Biochemist: The target is a response regulatory domain-containing protein from Marispirochaeta, possibly just one domain of it: MNSEGQKVILVCDDEDLMRQVAGSILERAGYAVLHAAGGEEAVLTYQRKSPEVDLVLMDLSMPEESGLDVFRRLKACDAKVRVLFSSGFQNDERLETALREGALGFLQKPYTMDKMLRMVRKYV

The starting design is a 64-residue minibinder: MSKKEKKKKLREDLKKLLEIYPKLEAIKEKVGKDKNKPAYSTVKEMQDYVLMIIHYVAHEIKKI

This is the structural model for those sequences.
């Protein structure tokens, strides 16, 4: 939660245009949004802002470093980190692993605006 | 067409879709705060279809 009392969502996705639409939906719903294009930026941003970050929306399938690997790095920084994964169109074994390792849940693509907001509200 | 050129074209298509999304949001606000009216729900459905198309295009980009 930031100084203005807004819940803060860190959106991590290497596809900047997808990240922009997700951010726009969240901002219109009243959330503050932080952006990360990949794992390195996500970890640095989380470390700088972690008291304020209420939820991380993490893309599972990123080419340089998978969302699962980024999740493990975030947990190393903060064992209480709250992560909701965005998963692709197909089943992914990494999602099962992420859930076993403490991820809150997942948001299966393709999803509607309402489904995204409902899942974020459940876990933020 | 090279992988690089194909990805660039798909990203241009994705940018066009992203221009449509906020326009639909503005229209939704103008057609009424009355969420029971058919115009509001119709624009909301259009937004959901645009978002789904955005997901499909982004998926194609990731496959390259």
């Amino acid at each position: 939660m930031n100084s203005e009392g807004q819940k803060v969502i860190l959106v991590c996705d290497d596809e900047d245009l997808m990240r922009q639409v997700a951010g726009s939906i969240l901002e219109r719903a009243g959330y503050a949004v932080l952006h990360a294009a990949g794992g390195e930026e996500a970890v640095l941003t989380y470390q700088r802002k972690s008291p304020e970050v209420d939820l991380v929306l993490m893309d599972l399938s990123m080419p340089e470093e998978s969302g699962l690997d980024v999740f493990r790095r975030l947990k190393a920084c903060d064992a209480k980190v709250r992560v909701l994964f965005s998963s692709g169109f197909q089943n992914d074994e990494r999602l099962e692993t992420a859930l076993r390792e403490g991820a809150l849940g997942f948001l299966q693509k393709p999803y509607t605006m309402d489904k995204m907001l409902r899942m974020v509200r459940k876990y933020v | 067409m090279s992988k690089k050129e194909k990805k660039k074209k798909l990203r241009e298509d994705l940018k066009k879709l992203l221009e449509i999304y906020p326009k639909l949001e503005a229209i939704k606000e103008k057609v009424g705060k009355d969420k029971n009216k058919p115009a509001y729900s119709t624009v909301k459905e259009m937004q959901d279809y645009v978002l789904m198309i955005i997901h499909y295009v982004a998926h194609e980009i990731k496959k390259i």

How does it sit?

Structural biologist: All the structures and binding outcomes here are computed, not measured. The binder's first helix lies along target Leu17, Val21 and Ile25, with salt bridges at either end. Its second covers target Met18, Phe89 and the stretch from Lys109 to Asp114.

Biochemist: Binder Tyr21 touches target Val21 and Ile25. Would Y21F disrupt binding?

Structural biologist: No, it is predicted to enhance binding, and becomes the baseline. Phe21 meets target Ile25 and Met113, while binder Gln47 and Ile54 gain contacts. This nonpolar patch probably prefers a side chain without the hydroxyl.

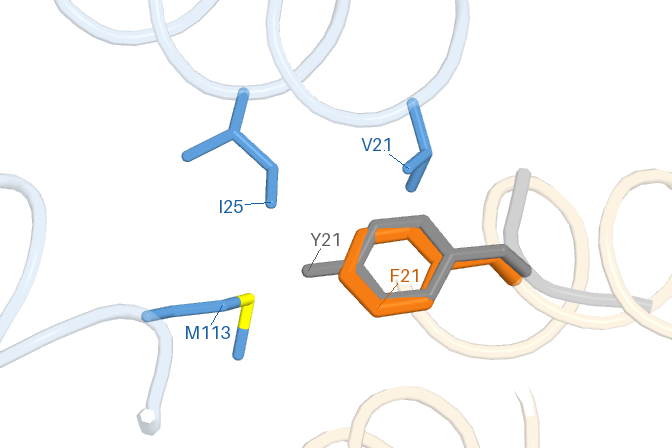
Y21F, with the old side chain gray, the new one orange, and target Val21, Ile25 and Met113 blue. In every panel, a dashed line is a polar contact in that particular model; some don't hold up in repeat predictions, and the text doesn't count them.

Biochemist: Binder Asp48 rests against target Thr112 and hydrogen-bonds to the Met113 backbone. What is the expected outcome of D48L?

Structural biologist: Probably greatly diminished binding, so Asp48 stays. The binder cannot be placed reliably, leaving its contacts unknown. Leucine's side chain cannot make that hydrogen bond, which may be an anchor.

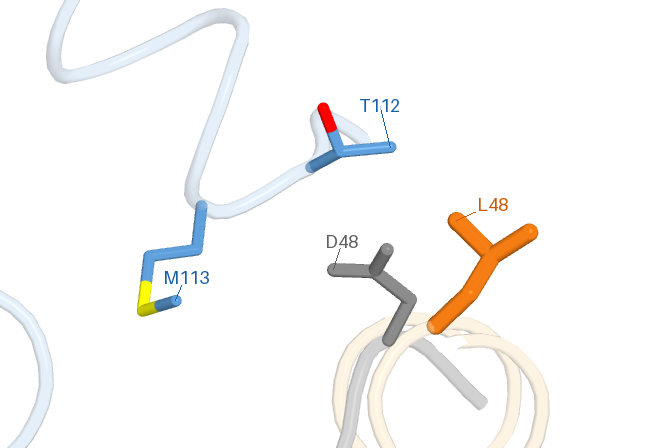
D48L beside target Thr112 and Met113.

Biochemist: Binder Gln47 touches target Met113. Does Q47F show enhanced affinity over the baseline?

Structural biologist: No, predicted affinity is diminished, and Gln47 stays. Phe47 still meets target Met113, but binder Phe21 loses that contact, Leu51 loses target Val21, and Arg11 loses target Asp16. The bulky ring may displace its neighbours.

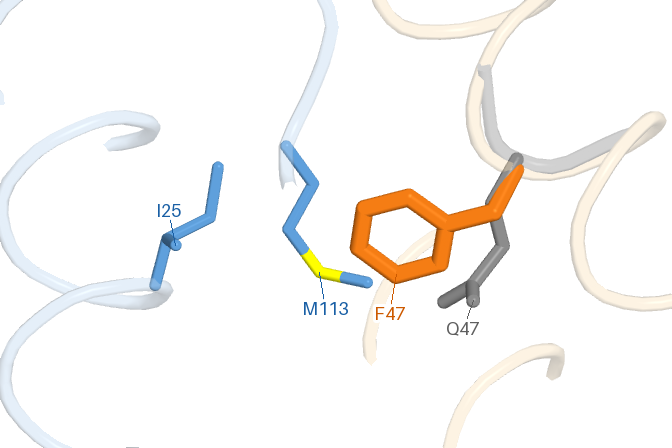
Q47F with target Ile25 and Met113.

Biochemist: Back to binder Asp48 and its bond to the target's Met113 backbone. If we make D48I, do we lose affinity?

Structural biologist: Yes, computed affinity falls sharply, with no trustworthy placement, so the change is dropped. Two differently shaped hydrophobic residues fare alike, suggesting that this site needs aspartate's polar group.

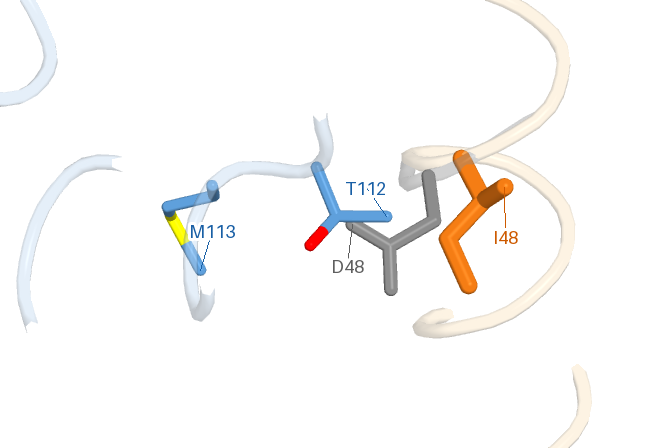
D48I beside target Thr112 and Met113.

Biochemist: Binder His55 contacts target Met18, Phe89, Lys109, Pro110 and Tyr111, hydrogen-bonding to the Tyr111 backbone. Say we engineer in H55Q. Gain, loss, or no real change?

Structural biologist: A predicted gain, and the new baseline. Gln55 keeps the hydrogen bond while letting go of target Phe89 and Lys109, and binder Tyr56 reaches target Pro110. A slimmer, flexible side chain may fit this loop more comfortably than a ring.

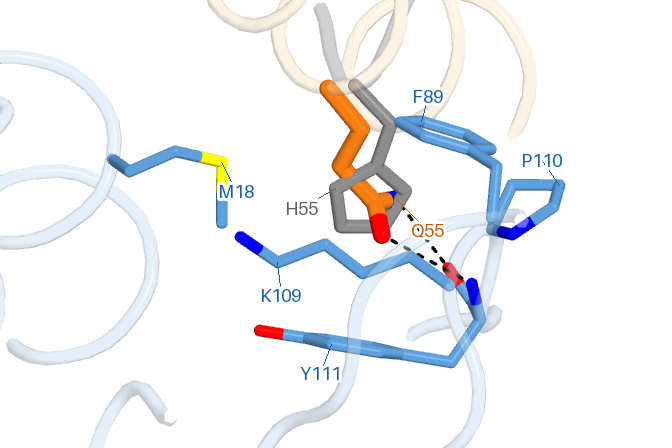
H55Q among target Met18, Phe89, Lys109, Pro110 and Tyr111.

Biochemist: Binder Gln55 now touches target Met18, Pro110 and Tyr111, while Ile64, at the binder's tip, has no steady partner. Would Q55N/I64A disrupt binding?

Structural biologist: Yes, modelled binding is severely disrupted, and neither change is kept. Asn55 retains only target Pro110 and loses the hydrogen bond. Being one carbon shorter, it probably lacks the reach, though I64A could share the blame.

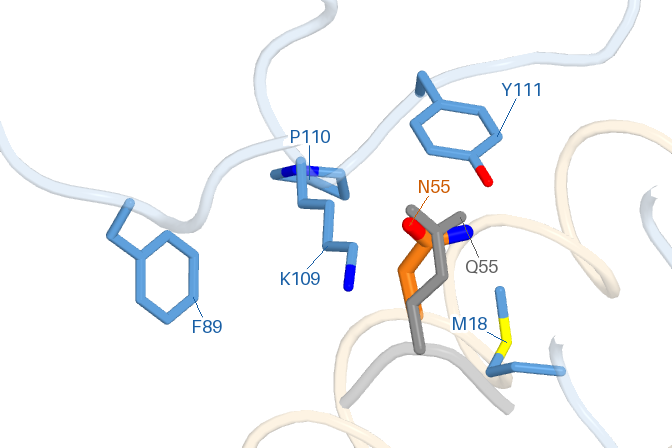
Q55N among target Met18, Phe89, Lys109, Pro110 and Tyr111.

Biochemist: Binder Lys44, on the second helix, forms a salt bridge with target Asp114. What should we expect from K44H?

Structural biologist: Probably improved binding, so it joins the baseline. His44 hydrogen-bonds to target Asp114 and leans against Met113. Its ring seems to suit this edge by offering both a polar atom and a packing surface.

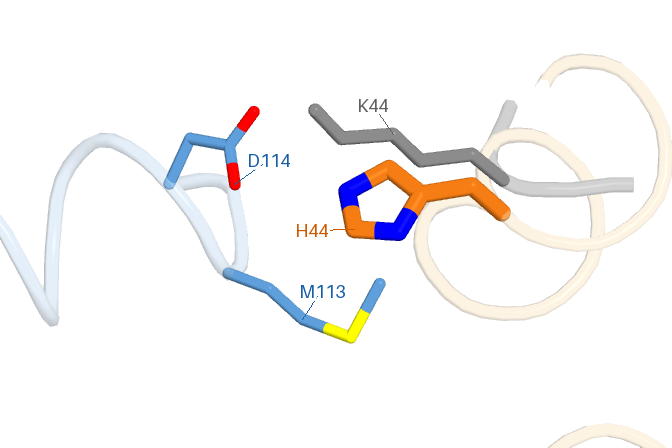
K44H with target Met113 and Asp114.

Biochemist: Lys37 sits in a binder loop without lasting target contact. Does K37P enhance affinity?

Structural biologist: No, predicted affinity is comparable, and Lys37 stays. Pro37 has no partner either, and contacts elsewhere shuffle without net benefit. The loop apparently tolerates proline's rigidity.

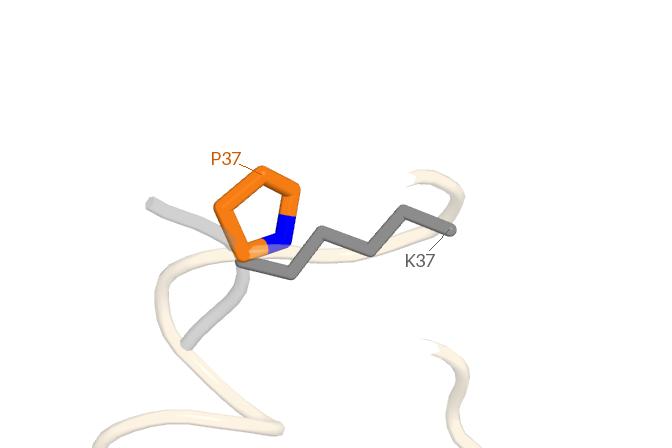
K37P, with no target residue close enough to draw.

Biochemist: Binder Lys30, on the first helix, has no steady contact, and Ile54, on the second, touches target Leu17 and Met18. If we make K30I/I54M, do we lose affinity?

Structural biologist: No, we are predicted to gain it, and both changes carry forward. Met54 meets target Met18 and Val21, while Ile30 remains unengaged. Binder Leu14 and Leu18 gain contacts, although Phe21 loses target Ile25 and Met113, and Glu29 loses target Arg28. Flexible methionine may settle better on this nonpolar surface, but neither change can be credited alone.

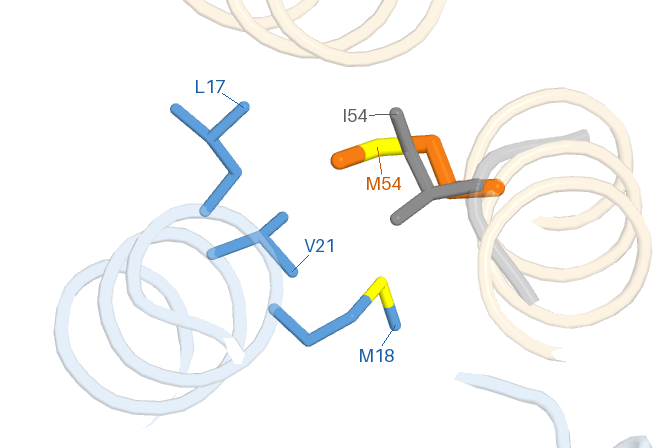
I54M with target Leu17, Met18 and Val21.

Biochemist: Binder Tyr56 lies against target Phe89 and Pro110. Say we introduce Y56H. Gain, loss, or no real change?

Structural biologist: No real change in computed binding, so Tyr56 stays. His56 keeps target Phe89 but loses Pro110, suggesting that the proline contact adds little here.

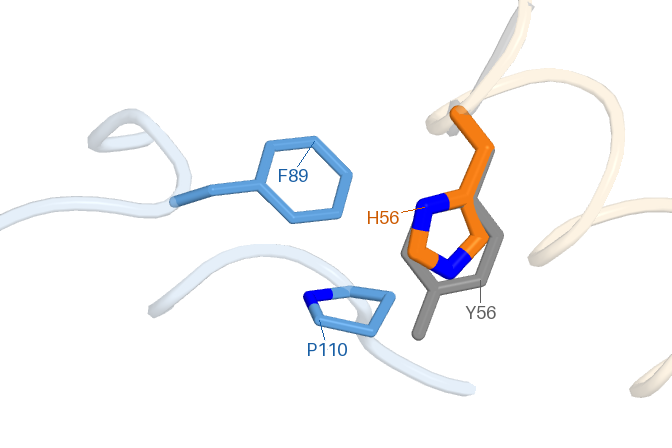
Y56H beside target Phe89 and Pro110.

Biochemist: Binder Glu25 lies alongside target Arg28 and forms a salt bridge with it. Would E25Q disrupt binding?

Structural biologist: No, predicted binding looks undisturbed, and the baseline stands. Gln25 keeps the contact without the charge pairing. Competition from water may make that bridge worth little.

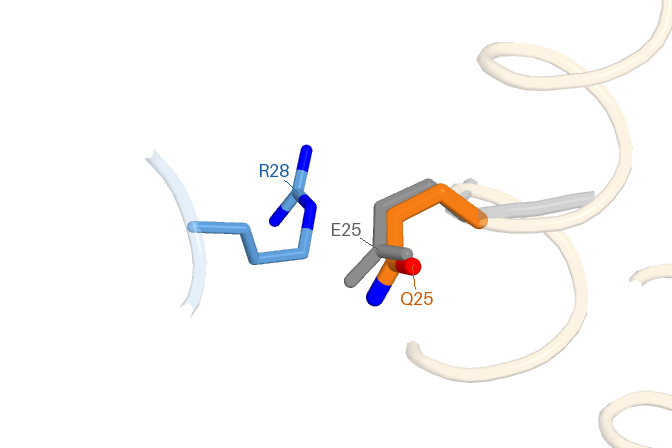
E25Q beside target Arg28.

Biochemist: Binder Glu29 no longer has a steady partner. What is the expected outcome of E29D?

Structural biologist: Probably unchanged binding, so Glu29 stays. Asp29 carries the same charge and also finds no partner, presumably leaving the interface as it is.

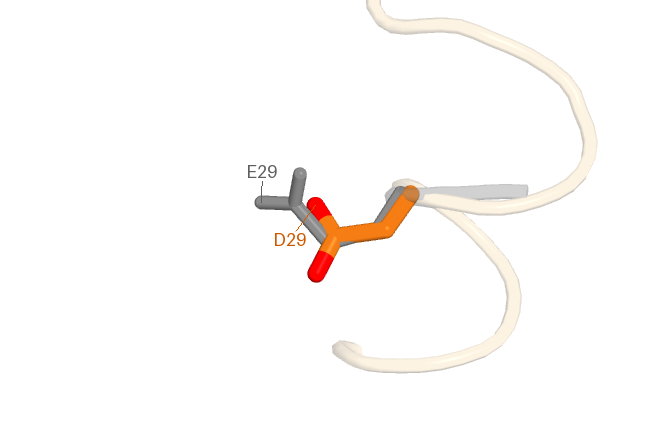
E29D, with no target residue near enough to show.

Biochemist: Binder Met52 touches target Pro110. Does M52I show enhanced affinity over the baseline?

Structural biologist: No, modelled affinity is comparable, and Met52 stays. Ile52 touches the same proline, so either nonpolar shape seems adequate.

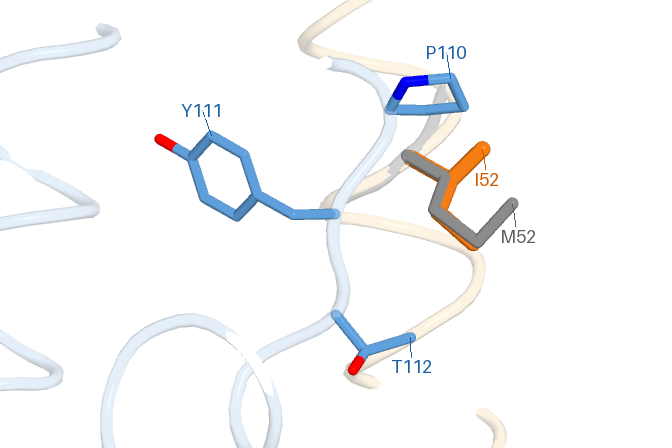
M52I with target Pro110, Tyr111 and Thr112.

Biochemist: Binder Leu51 nestles among target Val21, Ile25, Tyr111, Thr112 and Met113. If we make L51V, do we lose affinity?

Structural biologist: Yes, predicted affinity falls, so Leu51 stays. Val51 reaches only target Met113. Leucine's length probably lets it fill the space between the target's helix and loop, which valine cannot span.

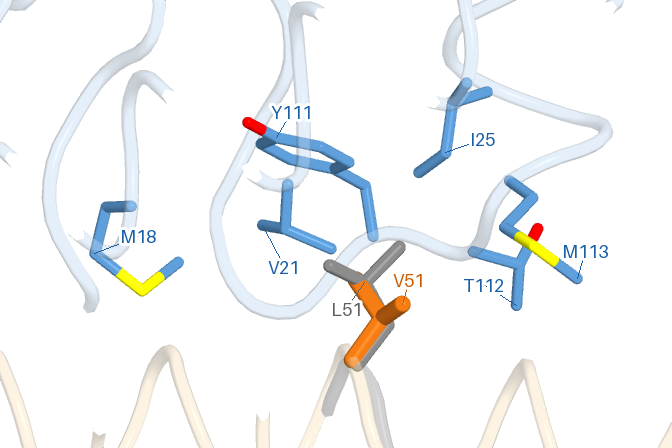
L51V among target Met18, Val21, Ile25, Tyr111, Thr112 and Met113.

Biochemist: Lys35, in the binder's loop, makes no persistent contact. Say we engineer in K35R. Gain, loss, or no real change?

Structural biologist: No real change is predicted, and Lys35 stays. Arg35 does form a salt bridge with target Asp114, but the cost of ordering a flexible side chain may cancel the benefit.

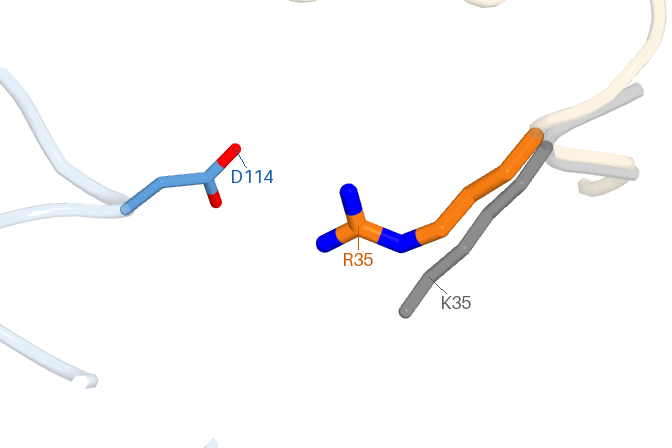
K35R with target Asp114.

Biochemist: Binder Ile53 is on the second helix but has no regular target partner. Would I53A disrupt binding?

Structural biologist: No, computed binding looks undisturbed, and the baseline stands. Ala53 is also outside the interface, and alanine generally suits a helix.

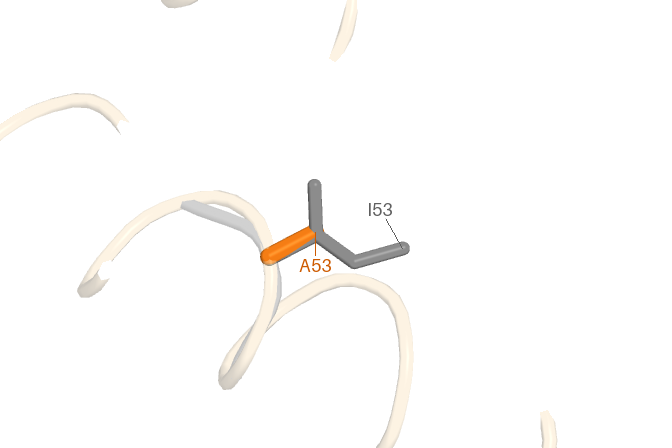
I53A, with no target residue close enough to draw.

Biochemist: In this baseline, binder Gln55 touches target Pro110 and Tyr111, bonding to the latter's backbone. What is the expected outcome of Q55M?

Structural biologist: Probably unchanged binding, so Gln55 stays. Met55 gives up the hydrogen bond but lies against target Lys109, Pro110 and Tyr111. Taken with the histidine and asparagine variants, this suggests that reach and flexibility matter more than the bond itself.

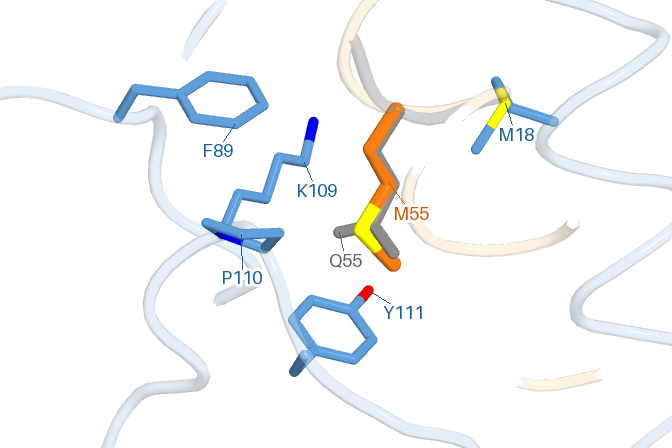
Q55M among target Met18, Phe89, Lys109, Pro110 and Tyr111.

Biochemist: Binder Phe21 now contacts only target Val21. Does F21I enhance affinity?

Structural biologist: No, predicted affinity is comparable, and Phe21 stays. Ile21 merely grazes target Val21 and Arg28. In this baseline, a nonpolar residue seems sufficient without being aromatic.

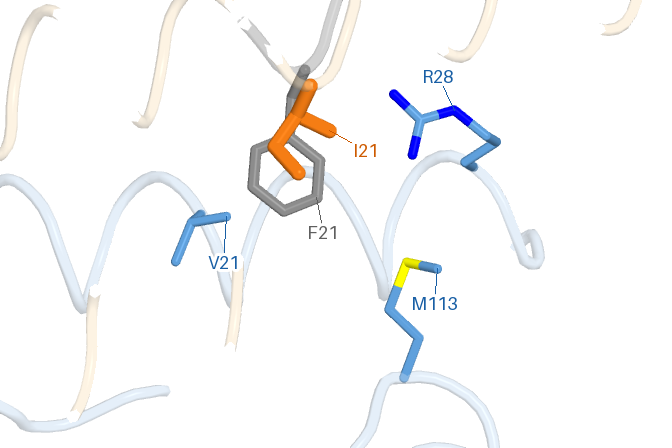
F21I with target Val21, Arg28 and Met113.

Biochemist: Binder Arg11, on the first helix, forms a salt bridge with target Glu15. If we make R11Y, do we lose affinity?

Structural biologist: No, modelled affinity is kept, though without a gain Arg11 stays. Tyr11 hydrogen-bonds to target Asp16 and rests against it and Leu17, plausibly offsetting the lost bridge.

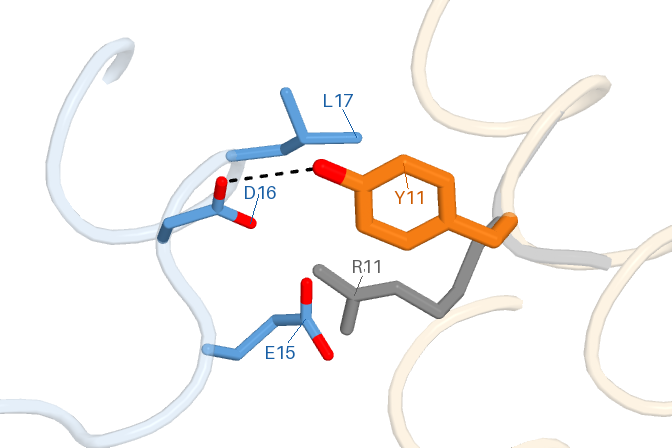
R11Y with target Glu15, Asp16 and Leu17.

Biochemist: Which design comes out best overall?

Structural biologist: The one carrying Y21F/K30I/K44H/I54M/H55Q. It is predicted to bind far better than the start, with a confidently modelled interface: MSKKEKKKKLREDLKKLLEIFPKLEAIKEIVGKDKNKPAYSTVHEMQDYVLMIMQYVAHEIKKI

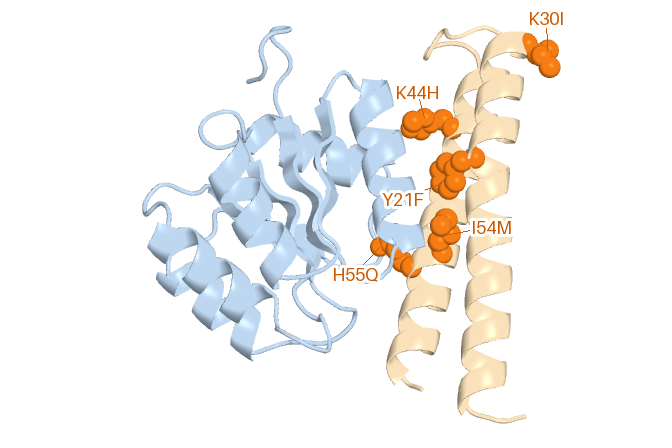
The final complex, with the target pale blue, the binder pale orange, and side chains that differ from the start as orange spheres.

Biochemist: So what does this target want from a binder?

Structural biologist: The predictions favor a second helix fitted closely to the target's Pro110 to Asp114 stretch. On the binder, that means aspartate at 48 to bond with the target's Met113 backbone, leucine at 51 to span the hydrophobic centre, and a long, flexible glutamine or methionine at 55. They also favor histidine at 44, against target Met113 and Asp114, and a nonpolar residue at 21. Methionine at 54, over target Met18 and Val21, is supported only together with isoleucine at 30.

They argue against hydrophobic replacements at 48, a bulky ring at 47, and shorter side chains at 51 and probably 55. Adding or removing peripheral salt bridges at binder positions 11, 25 and 35 makes little predicted difference.